# A nanobody against an efflux RND transporter permease subunit

The target was an efflux RND transporter permease subunit from Enterobacteriaceae.

Target sequence, possibly one domain of the protein: RSEQSQITARFKLSKNPEAAAADVRDRVSRVRARLPDAIDEPVIAKVEADATPTVWLAFSSETLSPLEITDLINRIVKPRLQTVPGVAEVNV

Starting nanobody, numbered sequentially along the chain: QVQLVESGGGLVQAGDSLRLSCAASGRTSRIYGMGWFRQALGKEREFVAVIFKIGGQTYYTDSVKGRFTISRDNAKNTVYLQMNSLKPEDTAVYYCARIRNALFVDVSNPDDYDYWGQGTQVTVSS

Predicted starting complex, target first:
């Protein structure tokens, strides 16, 4: 049974939605090597909410608990997403 | 494989409410999110709402914000769309769909959903 955790990056209104999604995907692919092998390939979803570009990501594992996955996201993924050009907010 | 079955459509007056249901069966453990789309006569399918399994985040197209609410019951593998303050322009066939299991998806793009229900007609008369 697979466990999951998620993180959301919300962008400034001026950011192009396609560029936001592409930037997040590129950044996540670079950070993937820093995550343990127990983390599966993430699901990355482009969302346009309240006219703001938003990218939702889910990370899953068949061996790690939700708390362990969330900890990895907070320590490894969140800092890397916060530096994406145009990011206004990153929430776990 | 996943099967989706919508129900709850019908003919109502403007201002009325309806609740649509989407029951999922089959291999539901791989469902990351579910969305509702609608298709008015002569138009393309349009995104209405999406709910993600983890965290329960919901997102809506602008024209339904404040009137429609998407929710889920994980125990029943069922997603709901509560439609309040219905307008004639909400008339359409409503479809539920599962987000495609892929590295990258756009929740507003119908091509990024891999399983679809048969649709349920909602007609709002003025």
């Amino acid at each position: 049974r697979s466990e999951q955790s998620q993180i959301t990056a919300r962008f400034k209104l001026s950011k192009n939605p396609e560029a936001a999604a592409a930037d997040v995907r590129d950044r996540v692919s670079r950070v993937r090597a820093r995550l343990p092998d127990a983390i599966d390939e993430p699901v990355i979803a482009k969302v346009e909410a309240d006219a703001t570009p938003t990218v939702w990501l889910a990370f899953s594992s068949e061996t790690l608990s939700p708390l362990e996955i969330t900890d990895l996201i907070n320590r490894i993924v969140k800092p890397r997403l916060q530096t994406v050009p145009g990011v206004a907010e990153v929430n776990v | 494989q996943v099967q989706l079955v919508e129900s709850g459509g019908g003919l109502v007056q403007a201002g009325d409410s309806l609740r649509l249901s989407c029951a999922a069966s089959g291999r539901t453990s791989r469902i990351y999110g579910m969305g509702w789309f609608r298709q008015a006569l002569g138009k393309e399918r349009e995104f209405v709402a999406v709910i993600f399994k983890i965290g329960g985040q919901t997102y809506y197209t602008d024209s339904v914000k404040g009137r429609f609410t998407i929710s889920r019951d994980n125990a029943k593998n069922t997603v709901y769309l509560q439609m309040n303050s219905l307008k004639p322009e909400d008339t359409a066939v409503y479809y539920c769909a599962r987000i495609r299991n892929a590295l990258f998806v756009d929740v507003s793009n119908p091509d990024d959903y891999d399983y679809w229900g048969q649709g349920t007609q909602v007609t709002v008369s003025s």

All structures and outcomes here were computed, with each verdict resting on how a predicted interface scored and none on an experiment.

## F52→I

Computed binding went down with F52→I, in CDR2 of the starting nanobody. The phenylalanine had packed against A45, V47 and W56, a nonpolar patch on the target's strands. With isoleucine, the complex could not be modelled with confidence. Both residues are hydrophobic, which suggests that the patch needs the reach or flat face of the ring as well.

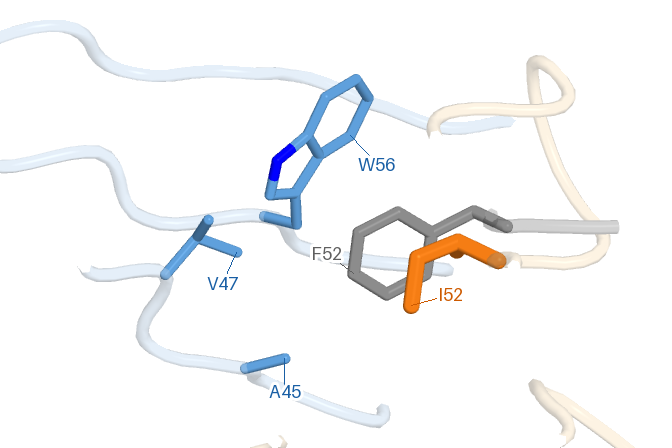
The F52→I site beside A45, V47 and W56, with the old side chain in gray, the new one in orange and target residues in blue. Dashes in these pictures mark polar contacts in a single prediction; the description keeps to bonds found in a majority of the models.

## V105→I

The CDR3 mutation V105→I was predicted to be harmless, though it offered no clear benefit, and the starting design remained the current lead. Valine and isoleucine both packed on target A45 and formed main-chain hydrogen bonds with target I44 and K46. Such bonds do not involve the side chain, and the extra carbon found no new partner.

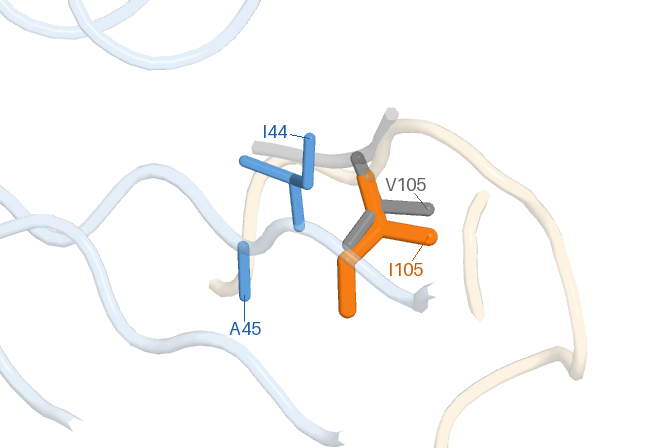
The V105→I mutation with target residues I44 and A45.

## D106→Y

A predicted loss followed D106→Y in CDR3. The aspartate had rested against target K46 and formed a salt bridge with it, while lying close to the like charge of target E18. The mutant had no reliable binding position. A neutral tyrosine would remove the repulsion but also the salt bridge, so the bridge may matter more, although the ring's bulk could also be responsible.

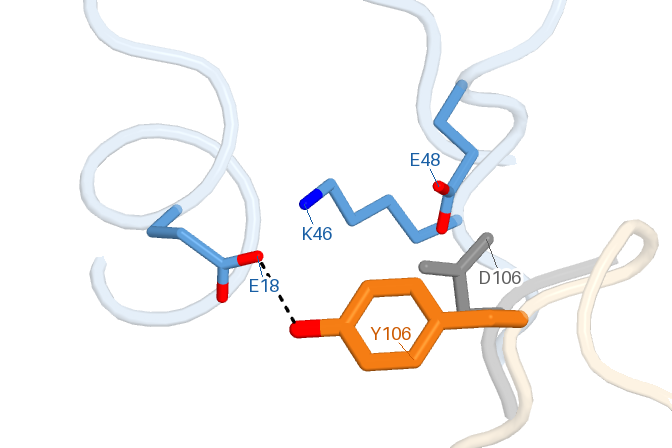
Position 106 in the D106→Y mutant, near target E18, K46 and E48.

## I54→Y

The I54→Y mutant, altered in CDR2, was predicted to bind worse than the current lead. Isoleucine had lain along the target's strand residues Q4, S5 and Q6, and with tyrosine the placement of the nanobody became uncertain. A compact aliphatic group can nestle against the carbon portions of polar residues, where a long, rigid ring may not fit.

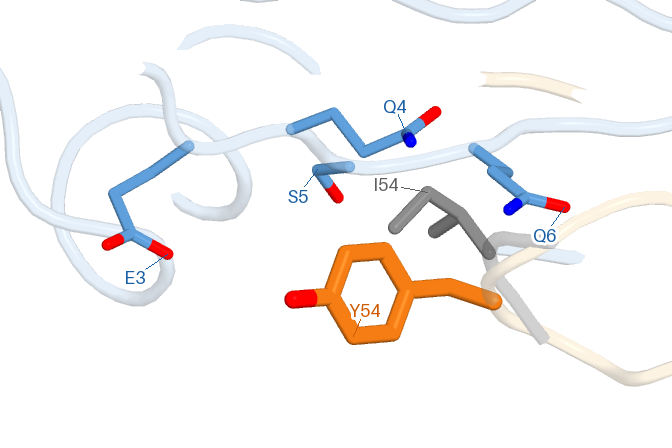
The I54→Y mutation alongside target residues E3, Q4, S5 and Q6.

## G55→N

G55→N, also in CDR2, was inferior by the score. The glycine had made no consistent contact with the target, yet the asparagine mutant lacked a dependable docked structure. Lost contacts therefore do not explain the result. Glycine permits backbone angles that other residues find costly, and the loop may rely on that freedom.

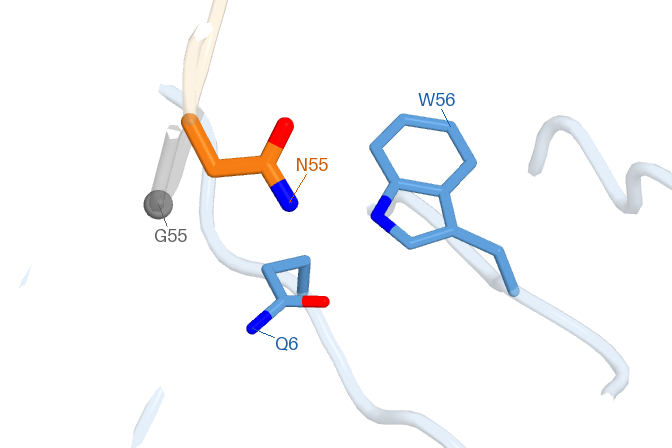
The G55→N site with target Q6 and W56.

## F52→H

Placing histidine in CDR2 with F52→H was predicted to be harmful. The phenylalanine's packing on target A45, V47 and W56 gave way to an unresolved binding mode. Histidine retains a flat ring, but a smaller and more polar one. Taken with the isoleucine result, this suggests that the patch wants a side chain that is both aromatic and nonpolar.

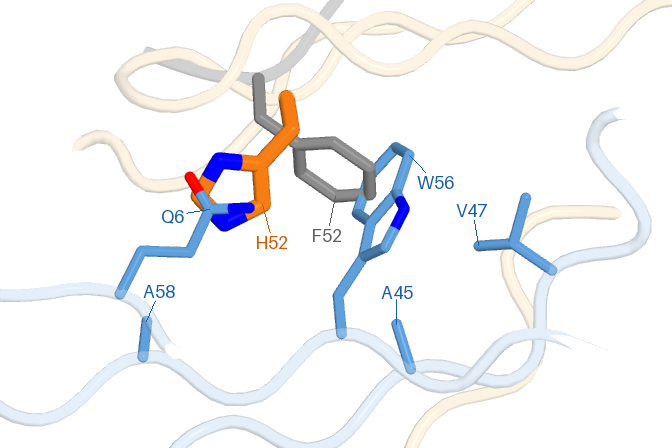
The F52→H mutation among target residues Q6, A45, V47, W56 and A58.

## Y59→I

With Y59→I in CDR2, computed binding fell. Tyrosine had covered V47 and A49 on the target, and the isoleucine mutant could not be placed on the target with any certainty. A short, branched side chain probably cannot span these two small residues as a broad ring does.

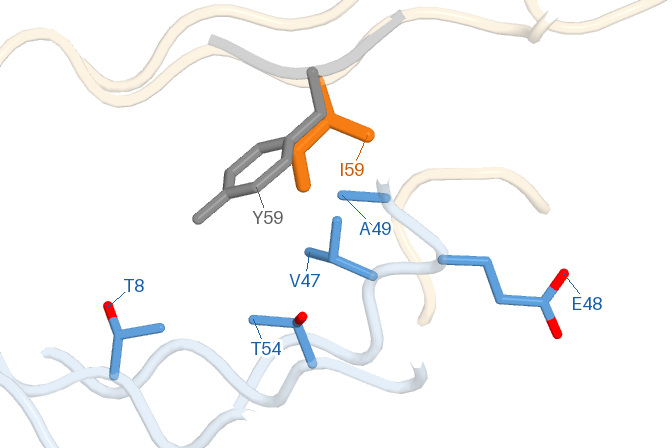
The Y59→I mutant laid onto the earlier design's pose, with target T8, V47, E48, A49 and T54.

## I54→W

The CDR2 mutation I54→W gave a predicted loss. In place of isoleucine's fit against target Q4, S5 and Q6, there was no trustworthy arrangement of the two proteins. Tryptophan is larger still than tyrosine, and the two results together point to limited room for aromatic bulk here.

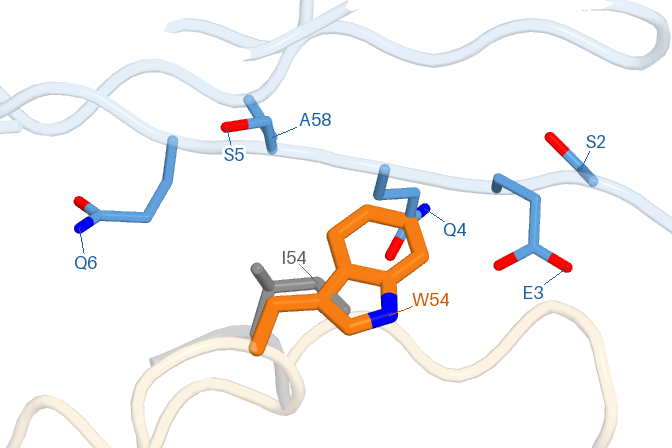
The I54→W mutant superimposed on the earlier design's pose, near target S2, E3, Q4, S5, Q6 and A58.

## Y59→M

Y59→M was predicted to weaken binding. The CDR2 tyrosine had packed on target V47 and A49, whereas methionine left the complex poorly defined. Methionine is longer and more flexible than isoleucine, yet neither could stand in for tyrosine. The ring, or possibly its hydroxyl group, appears to supply something that hydrophobicity alone does not.

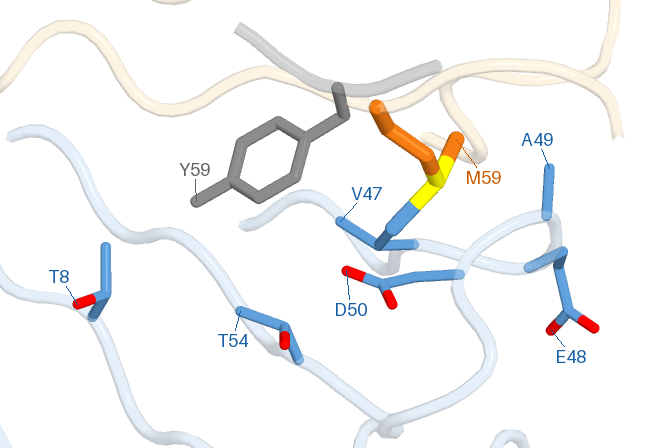
The Y59→M site with target residues T8, V47, E48, A49, D50 and T54.

## V107→E

Computed binding declined when V107→E introduced a charge into CDR3. Valine had packed on target V47 while its main chain hydrogen-bonded to target K46. No convincing complex emerged for the mutant. Glutamate is both longer and charged, and either property could be unwelcome against a nonpolar side chain beside a backbone pairing.

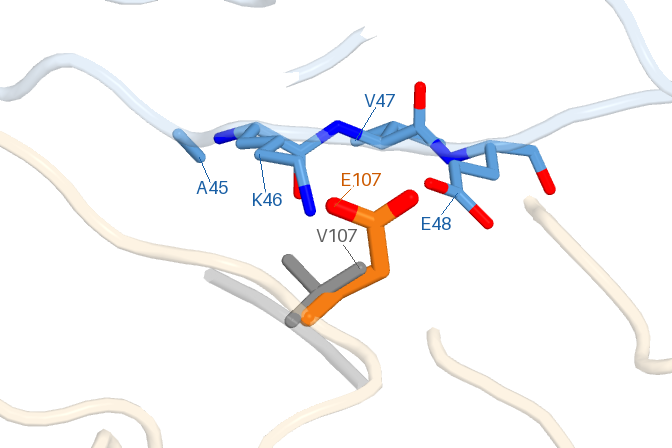
The V107→E mutant overlaid on the earlier design's pose, with target A45, K46, V47 and E48.

## K53→Y

The CDR2 mutant K53→Y was predicted to bind better and became the current lead. Neither lysine nor tyrosine touched the target consistently, and the contact changes lay elsewhere. Binder I54 gained packing on target W56, and binder L103 shifted from target P42 to E41. The effect was presumably indirect, perhaps through the seating of the loop, but the contacts do not establish a cause.

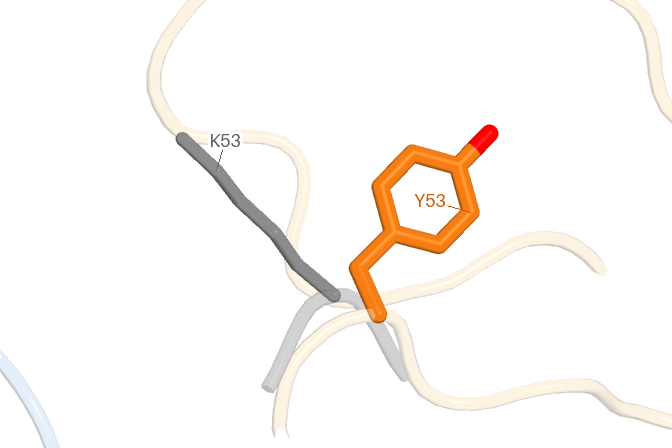
The K53→Y mutation, with no target residue near enough to be drawn.

## G56→S

Added to the K53→Y lead, G56→S in CDR2 was inferior by the score. Neither glycine nor serine had a lasting contact with the target. The neighbouring binder residue Q57, however, lost the hydrogen bonds it made to target Q6 and W56 in the current lead. Binder R30 gained a salt bridge with target E62 and binder L103 returned to target P42, apparently without making up the difference. The glycine may allow the loop shape that presents Q57.

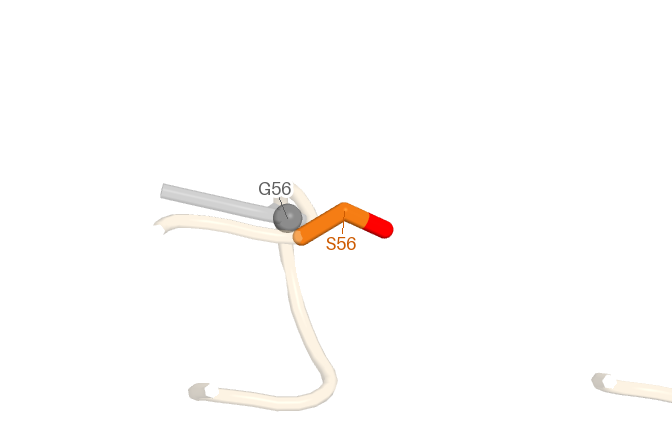
The G56→S site, which has no target residue close enough to show.

## G55→L

G55→L in CDR2 brought a large predicted loss. In the current lead the glycine only grazed target Q6, and with leucine the nanobody had no well-defined position. A polar and a nonpolar replacement had now both fared worse than glycine, which implicates backbone geometry or lack of space more than side-chain chemistry.

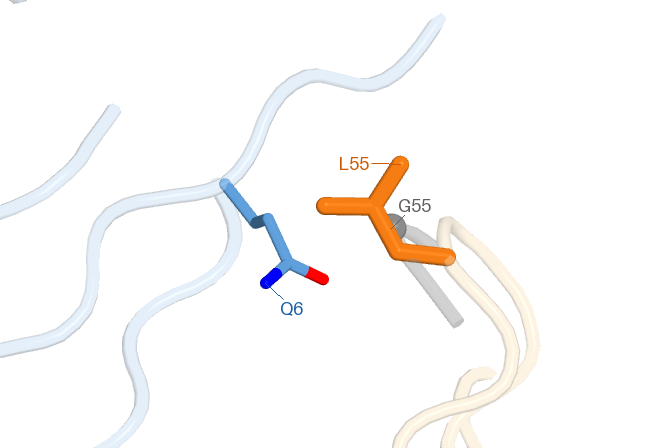
The G55→L mutation next to target Q6.

## F104→I

Computed binding dropped sharply with F104→I in CDR3. In the current lead, phenylalanine reached A21 and R25 on a target helix and I44 on a strand. Isoleucine kept only the contact with R25. The large ring seems to fill the space between helix and strand, which the shorter side chain could not bridge.

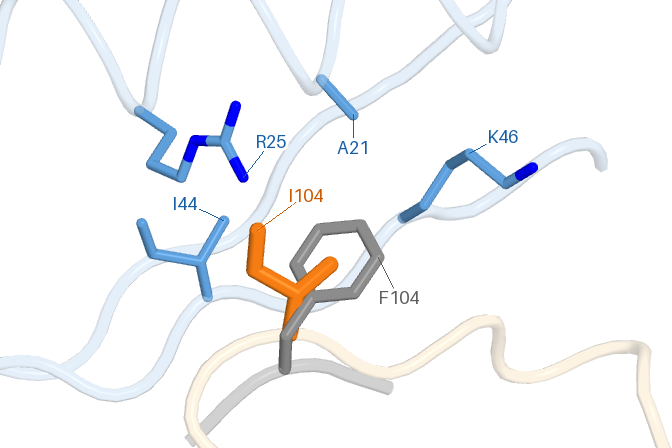
The F104→I mutation with target A21, R25, I44 and K46.

## V105→F

V105→F in CDR3 was predicted to be helpful, and it joined K53→Y in the current lead. Phenylalanine preserved valine's main-chain hydrogen bonds to target I44 and K46 and its packing on A45, while also reaching target V43. Elsewhere, binder I54 lost contact with target S5. The wider nonpolar coverage probably explains the predicted gain, since isoleucine, which had not reached V43, had made little difference.

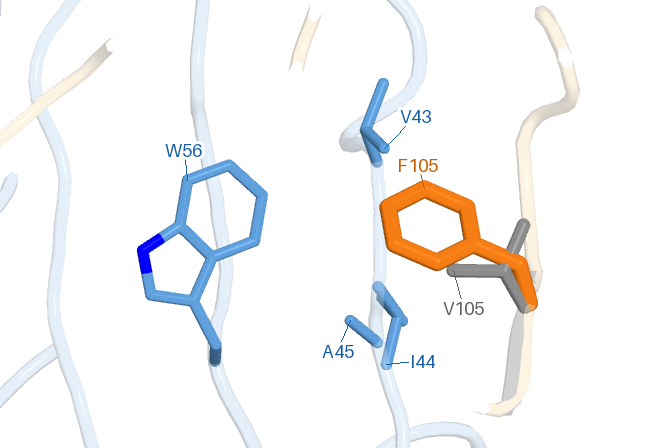
The V105→F site beside target V43, I44, A45 and W56.

## V107→L

The V107→L mutant was predicted to bind far worse than the current lead. The CDR3 valine had contacted target V47 and paired its backbone with target K46, but leucine yielded no credible binding mode. As leucine is uncharged, charge cannot account for both losses at this position. Leucine and glutamate are each longer than valine and lack its strand-favoring branch at the β-carbon, so size and shape are the likelier constraints.

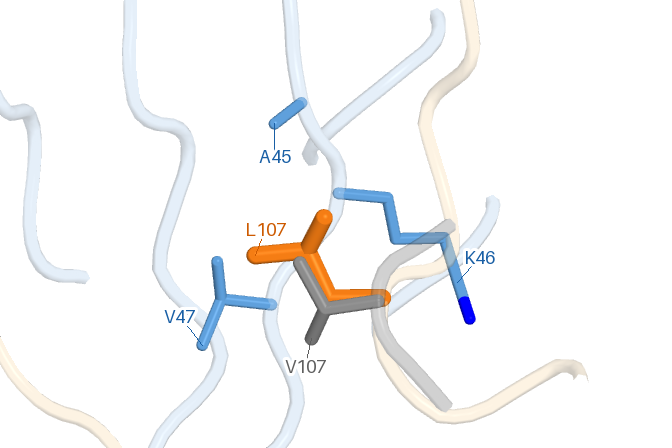
The V107→L mutant placed on the earlier design's pose, with target A45, K46 and V47.

## L103→T

Computed binding went up with L103→T in CDR3, and the mutation was carried forward with K53→Y and V105→F. Threonine, like leucine, packed on target E41 and made a main-chain hydrogen bond with target I44, so the contacts do not explain the change. A small, polar, β-branched residue may better suit both the acidic neighbour and an extended backbone.

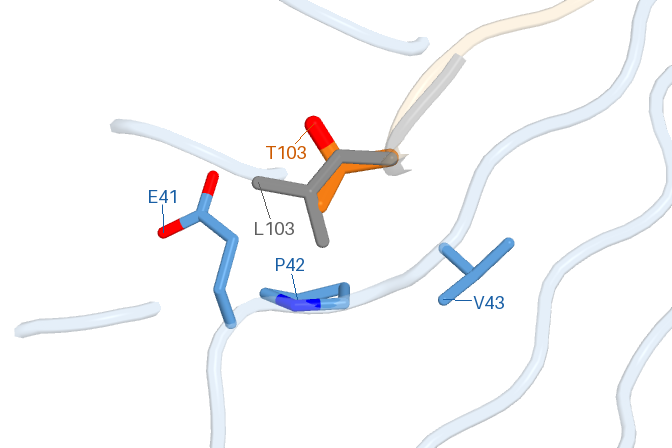
The L103→T mutation near target E41, P42 and V43.

## F52→Y

F52→Y in CDR2 was far inferior to the current lead by the score. Phenylalanine had still packed on target A45, V47 and W56, and adding a single hydroxyl left the docking unsettled. That group may have lacked room or a hydrogen-bonding partner. With the isoleucine and histidine results, this suggests a site closely matched to a plain phenyl ring.

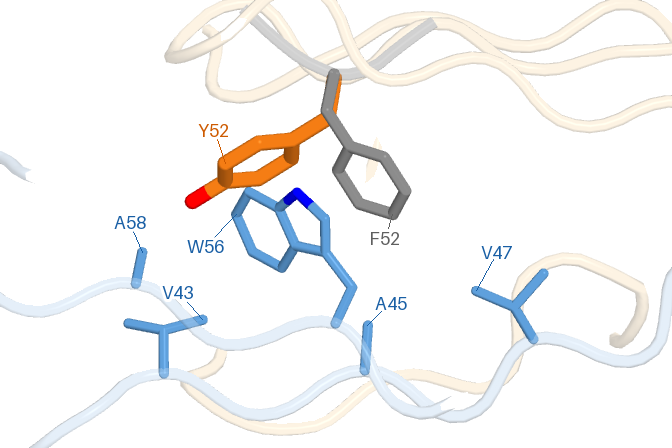
The F52→Y mutant laid over the earlier design's pose, with target V43, A45, V47, W56 and A58.

## The final design

The best design carried K53→Y/L103→T/V105→F. It was predicted to bind far better than the starting nanobody, and its interface was modelled with confidence.

Final sequence: QVQLVESGGGLVQAGDSLRLSCAASGRTSRIYGMGWFRQALGKEREFVAVIFYIGGQTYYTDSVKGRFTISRDNAKNTVYLQMNSLKPEDTAVYYCARIRNATFFDVSNPDDYDYWGQGTQVTVSS

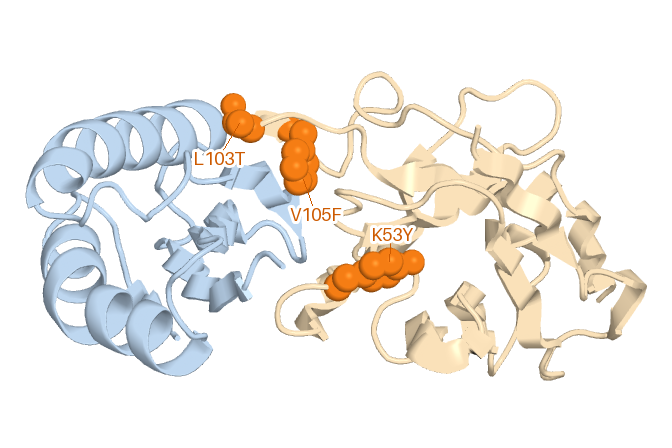
The whole final complex, with the target in pale blue, the binder in pale orange and the side chains that differ from the start as orange spheres.

## What this target wants from a binder

The predictions favored a CDR3 that paired its backbone with target I44 and K46 through binder positions 103, 105 and 107. Along this stretch, they preferred threonine at 103 beside target E41, phenylalanine at 104 between the helix and strand, and phenylalanine at 105 over target V43 and A45. They also favored keeping aspartate at 106 for the salt bridge with target K46, and a compact valine at 107 against target V47.

In CDR2, the preferred residues were phenylalanine at 52 on the target's A45, V47 and W56 patch, isoleucine at 54, and tyrosine at 59 over target V47, A49 and T54. Tyrosine at 53 and the glycines at 55 and 56 seemed to act indirectly. Binder Q57 hydrogen-bonded to target Q6 and W56, binder Y32 packed on target V43, and framework K65 formed a salt bridge with target D50, although none of these three was tested by mutation.

The predictions argued against replacing the rings at binder positions 52, 59 and 104 with nonaromatic side chains, making the ring at 52 more polar, or trading the charge at 106 for a bulky neutral group. They likewise disfavored large aromatics at 54, longer side chains at 107, and substitution of the glycines at 55 and 56.